Reshaping an antibody interface against a viral terminase

The starting design was an antibody Fv set against a terminase from a viral metagenome, with residues numbered sequentially along each chain. Every structure and binding outcome here was computed, and none was measured.

Target: MPKVNNGQVIMAKEAVQGLANRRDIPAKYHVALLRWTRKFIDELAAVQDARNSIILKYAGEEGTTVNVDDEHYKDCLKEVSDLMLEESKLDEELVKIPGTVTKDGAEQDIFIDGADLLMLEPFIEIIEG

Starting design: VH: QVQLVQSGAEVKKPGASVKVSCKASGYTFTSHSMHWVRQAPGQGLEWMGYINAKSGTTEYNQKFKDRVTMTRDTSTSTVYMELSSLRSEDTAVYYCARLGVDENSLAYWGQGTLVTVSS VL: DVVMTQSPLSLPVTLGQPASISCRSSQSLDNIVNEMDLHWFQQRPGQSPRRLIYKASNRDSGVPDRFSGSGSGTDFTLKISRVEAEDVGVYYCSQFVEVPMTFGGGTKVEIK

Folding the sequences together gives this model.
């Protein structure tokens, strides 16, 4: 089971949403993908809440963020960075995605944008359809 | 109303030093850092650094760190920027400026101080 | 250091026509709260810089709505929907995701 950190969860948000919204994945793979996506969204929200709590701790009573020239900025940045390097609580097997599907009686490749694939790499396995 | 009022123009010879002042009003002086940005004639903007008004701690652009000194006087709400070993290429308008709250962006600017370095 | 590249360097525009200024950064300007740390300044002839836009798209107080900012990541745009005579000057983008603060080289807007 590959280990991912919280930063990788944050970075993959849009790529995961795009993958989950695809219409060309057969139902037997799509159900597992959607179940996993729900867990991913829950963990993403938890990481975002933890990050926001750190930032508000340093922002003070009336602030909502921390300017770079603030005396606490470096401490805030370190604590956020440490959170992002922590191992994610998303402890799931790789989601299996077919490399080909049958459409209109013919096998077709599934195409994933290279940038999305880079973000998805820690979470998915491309298998033979 | 945040106001940043700078000292007047200076003419200096190469090798001298200049000290520009920036008097702040309209906010709690010790709650914010003050930045300095310069602009040579016909050129772009160049960040020089900032000073934390409460602690006096500074952050300098590496380009200037051996020649720039920023100080402040909390009793007069005034920040100073001193540049030593002046050269002709230090001829510029020098601005003090402050970030806006939660904006991380220079919202308030002084009127500028022209420093001319000529032999 | 984050390098900020503006284009064009000179922008002659007919009164009433749109103007568009590009700013590109050498790294993402997404900050720790996922906001774009890209800001736009206007400098009219003989004046101090004035902030127009902060965090890519927020108009500063008193800035006309003909000015708008957009973009994300490394590519940002300032638009003036209909250029007026008072818009003559030099426009700068800037970032402060990290020290040192850096500025684009400027775009000179002129009426032709």

The heavy chain sat on an acidic, polar loop of the target. Heavy S33 and H35 hydrogen-bonded to the target's D69, while CDR-H3 ran along G63 to D69. The light chain's CDR-L1 reached the helix carrying the target's R51 and I55. Each variant was made from the best design so far, the parent. Binder residues are labelled heavy or light, and all others belong to the target.

Variant 1 combined heavy S33Y, heavy E59D and light F96R. The serine had bonded to the backbone of D69, the glutamate had grazed K74, and the phenylalanine had rested on V68. Incorporating these swaps sharply reduced predicted affinity, and no reliable pose emerged. Crowding at D69 or a charge against V68 could have been responsible.

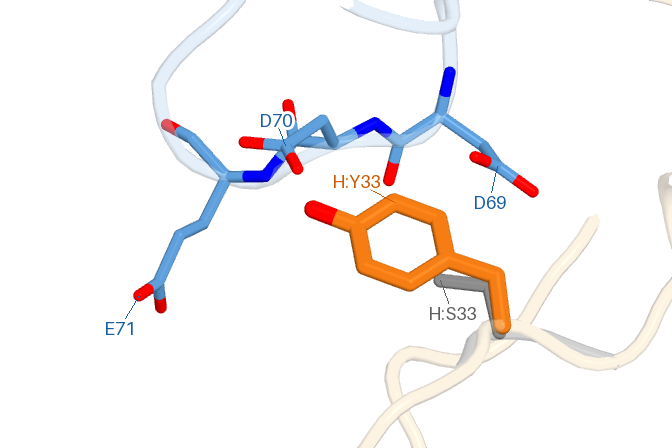
Heavy S33Y overlaid on the parent's pose near target D69, D70 and E71, with the old side chain gray, the new one orange and target residues blue. Dashes in these pictures mark polar contacts in a single prediction; the text counts only contacts that most of the models share.

Variant 2 was heavy L99D, replacing a CDR-H3 leucine that lay against N67 and D69. Following this swap, the modelled complex showed severely impaired binding and could not be placed with confidence. The likely trouble was a negative charge beside D69, together with lost packing.

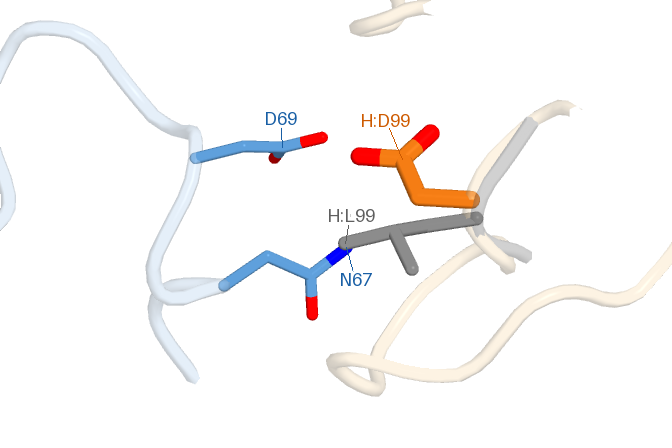
Heavy L99D overlaid on the parent's pose beside target N67 and D69.

Variant 3 was heavy S31N, at a CDR-H1 serine with no lasting target contact. Engineered into the parent, it tightened predicted binding. The asparagine hydrogen-bonded to E62, as did heavy H32, and heavy V101 settled against the same glutamate. The longer amide apparently reached a partner that serine could not. This became the parent.

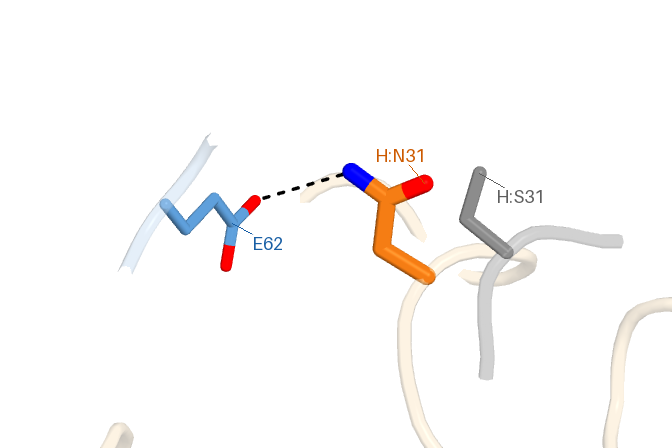
Heavy S31N with target E62.

Variant 4 was light D30Y, where the aspartate only brushed M11. Afterwards, the binder was predicted to hold the target about as strongly as before. The tyrosine found no steady partner, so probably little was gained or lost, and the parent stayed.

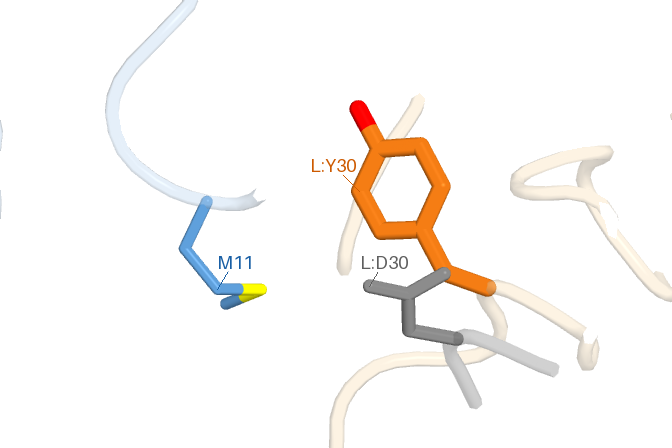
Light D30Y near target M11.

Variant 5 was heavy N52Y, at a CDR-H2 asparagine just within reach of E71. Computed binding was on par with the parent's. The ring lay against E71, but packing on a flexible, charged side chain may have been worth little. The swap was not kept.

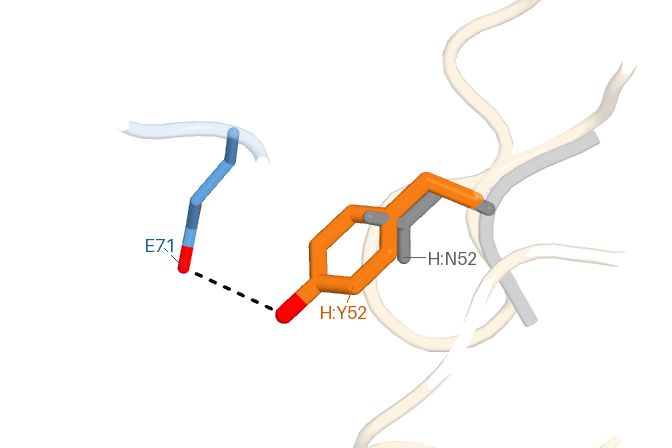
Heavy N52Y with target E71.

Variant 6 brought together heavy N31R, D102L and N104I. Heavy N31 had bonded to E62, heavy D102 to T64 and T65, and heavy N104 to N67 and V68. Predicted binding went down steeply, leaving no trustworthy pose. Leucine and isoleucine side chains cannot hydrogen-bond, a plausible cost on this polar loop, though no swap was isolated.

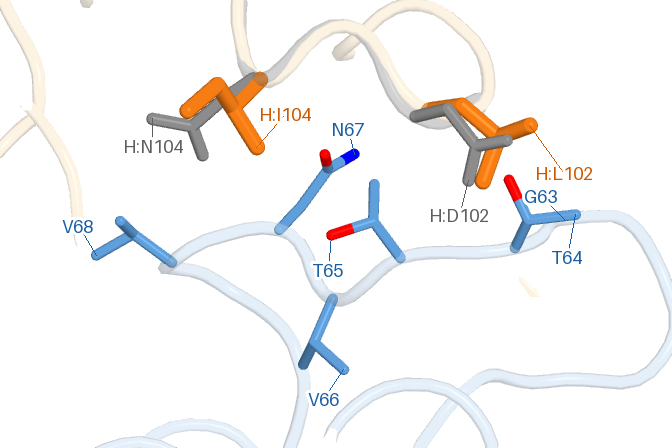
Heavy D102L and N104I overlaid on the parent's pose along target G63 to V68.

Variant 7 carried heavy L99M, D102A and E103I. The leucine had touched N67 and D69, the aspartate had gripped T64 and T65, and the glutamate had skimmed N67. These swaps greatly reduced computed affinity, and the pose became uncertain. Losing the aspartate's bonds was a natural suspect, but the other swaps may have contributed.

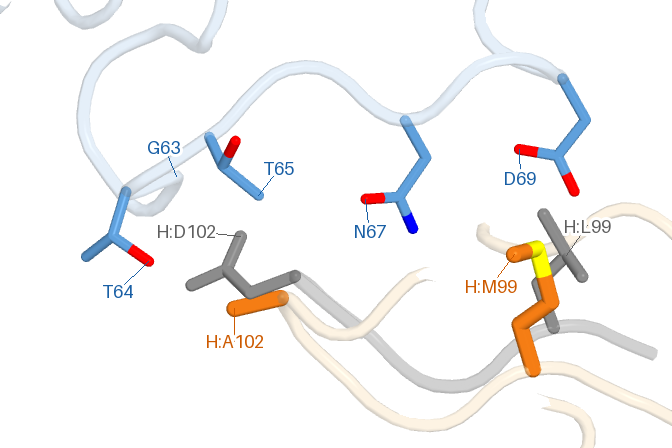
Heavy D102A and L99M with target G63, T64, T65, N67 and D69.

Variant 8 was light N34T, removing an asparagine that hydrogen-bonded to R51. The complex showed improved predicted binding. The threonine merely grazed V66, V68 and Y73, but its neighbours changed partners: light I32 left I55, and light N31 bonded to Y73. Heavy D102 gained a bond to T65, and heavy N31 packed against E62. The smaller residue seemed to let CDR-L1 settle differently, and this became the parent.

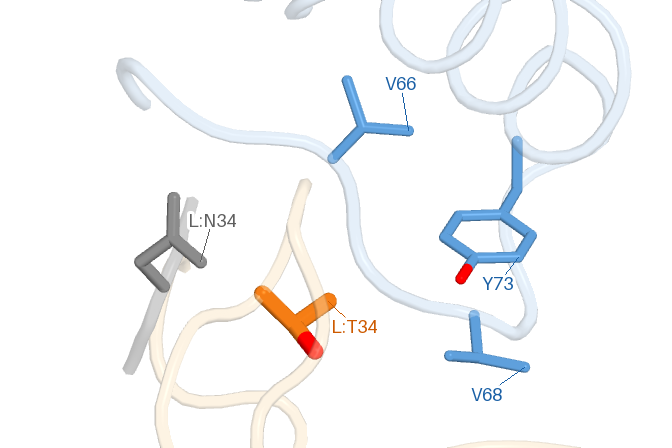
Light N34T near target V66, V68 and Y73, with the old binder overlaid on the new pose.

Variant 9 was heavy N104G. The asparagine had lain against N67 and V68, bonding to the first through its own backbone and to the backbone of the second. The swap loosened modelled binding drastically. Glycine hardly reached N67, heavy G100 lost its bond there, and heavy H32 let go of E62. This suggested that the asparagine both held the target and steadied CDR-H3.

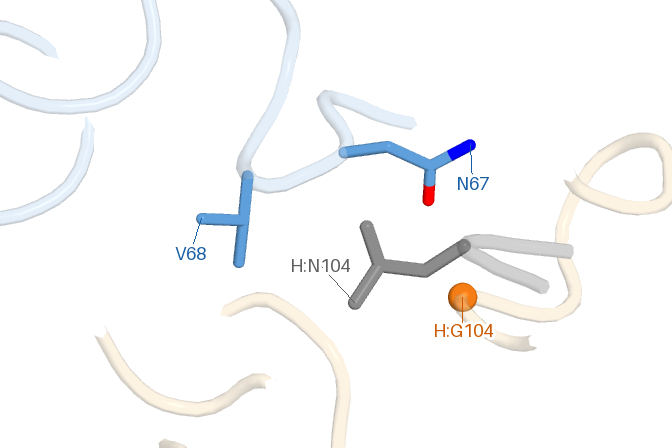
Heavy N104G with target N67 and V68.

Variant 10 combined heavy S33D, heavy N104L and light F96I. The serine had held D69, the asparagine N67 and V68, and the phenylalanine V68 and D69. This binder was predicted to bind far more weakly, with no dependable pose. Repulsion from D69, the missing amide and the lost ring were all possible causes.

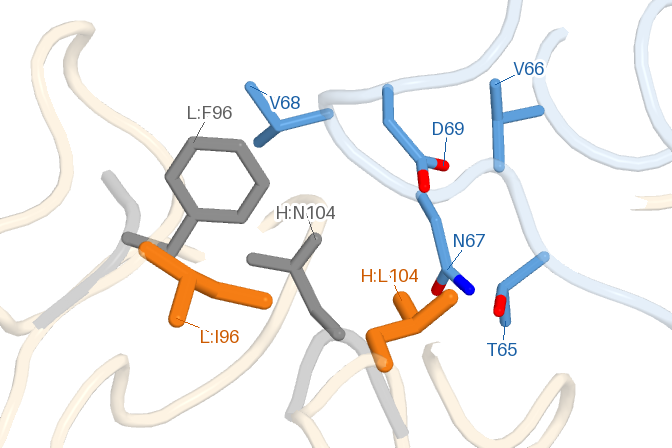
Heavy N104L and light F96I overlaid on the parent's pose along target T65 to D69.

Variant 11 returned to heavy N52Y in the newer parent, whose asparagine still only brushed E71. Predicted binding was about level with the parent's. This time the tyrosine hydrogen-bonded to E71 as well as packing on it, perhaps merely replacing bonds to water. The parent stayed.

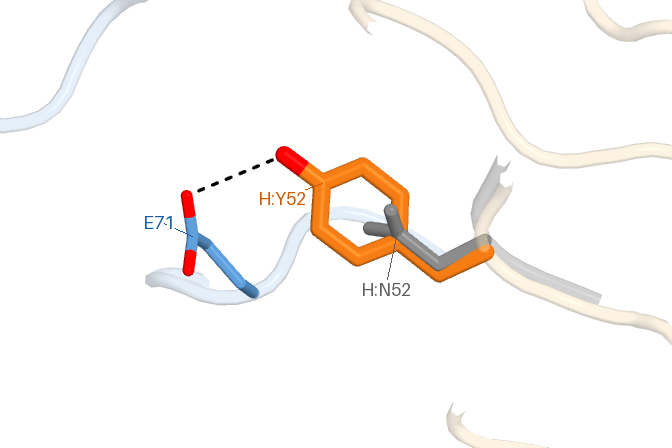
Heavy N52Y beside target E71.

Variant 12 carried heavy D102N, heavy E103Y and light V33F. The aspartate had bonded to T64 and T65, the glutamate had grazed N67, and the valine now nestled among Y73, C76, L77 and V80. Computed binding fell a long way. The phenylalanine kept those partners, the tyrosine's backbone bonded to N67, and light I32 reached M11 and R51. However, the asparagine held only T64, the bonds to E62 vanished, and light D30 came near the like-charged E14. Those costs probably outweighed the gains, whichever swap caused them.

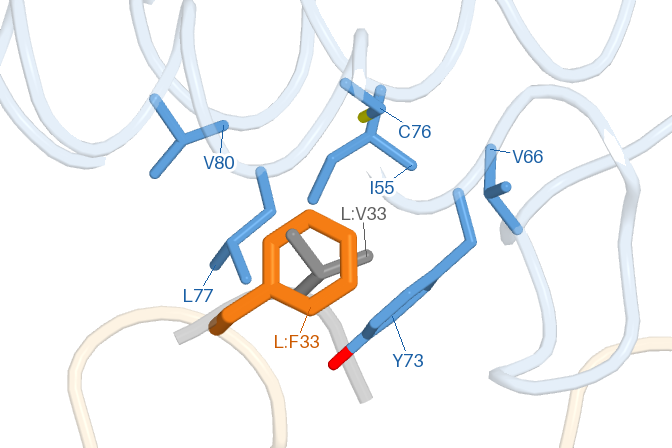
Light V33F among target I55, V66, Y73, C76, L77 and V80.

Variant 13 combined heavy N52Y, light D30Y and light E35G. The asparagine had skimmed E71, the aspartate had no stable partner, and the glutamate had barely reached R51. Incorporating them boosted predicted affinity. Heavy Y52 again bonded to and packed on E71, while light Y30 now lay on M11 and bonded to R51. Light G35 made no steady contact. Glycine may have given light Y30 room or freedom, but it was never tried alone, and the earlier light D30Y lacked light T34. All three were carried forward.

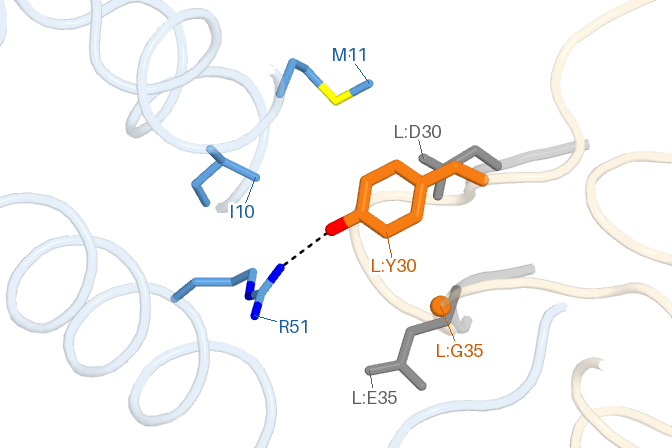
Light D30Y and E35G near target I10, M11 and R51.

Variant 14 was light N31W, replacing an asparagine that hydrogen-bonded to Y73. The modelled complex showed badly impaired binding. Tryptophan kept a bond to Y73 and packed on Y73 and L77, but light V33 lost I55 and C76. The bulky ring probably displaced its neighbour from the hydrophobic patch.

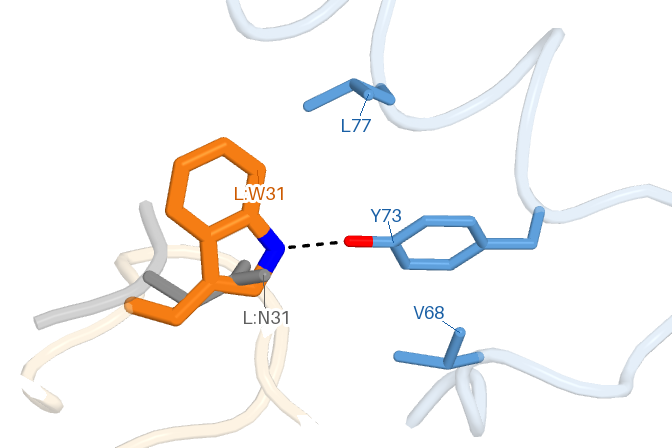
Light N31W with target V68, Y73 and L77.

The best design was therefore variant 13, carrying heavy S31N and N52Y with light D30Y, N34T and E35G. It had a confidently modelled interface and was predicted to bind far better than the start.

Final design: VH: QVQLVQSGAEVKKPGASVKVSCKASGYTFTNHSMHWVRQAPGQGLEWMGYIYAKSGTTEYNQKFKDRVTMTRDTSTSTVYMELSSLRSEDTAVYYCARLGVDENSLAYWGQGTLVTVSS VL: DVVMTQSPLSLPVTLGQPASISCRSSQSLYNIVTGMDLHWFQQRPGQSPRRLIYKASNRDSGVPDRFSGSGSGTDFTLKISRVEAEDVGVYYCSQFVEVPMTFGGGTKVEIK

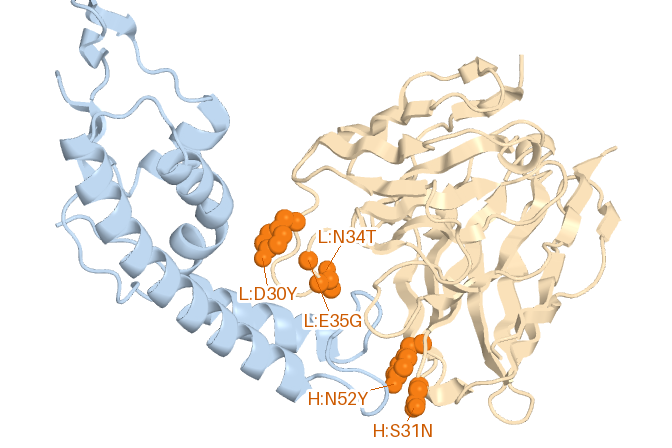
The final complex, with the target pale blue, the binder pale orange and side chains that differ from the start as orange spheres.

What the predictions favored on the target's loop was closely fitted polar chemistry: heavy N31 and H32 at E62, heavy D102 at T64 and T65, heavy N104 at N67 and V68, and heavy S33 and H35 at D69. Hydrophobic heavy L99 and light F96 packed alongside. Single swaps supported heavy N31, L99 and N104, whereas the case for the others rested on contacts and combined swaps.

On the helices, the predictions favored a compact CDR-L1, with light N31 bonding to Y73, light V33 in the hydrophobic patch and threonine at light 34. Tyrosines at light 30 and heavy 52 appeared in an improved design only together and with light G35. They argued against acid beside D69, stripping polar side chains from CDR-H3, and bulk at light 31, even when it added contacts.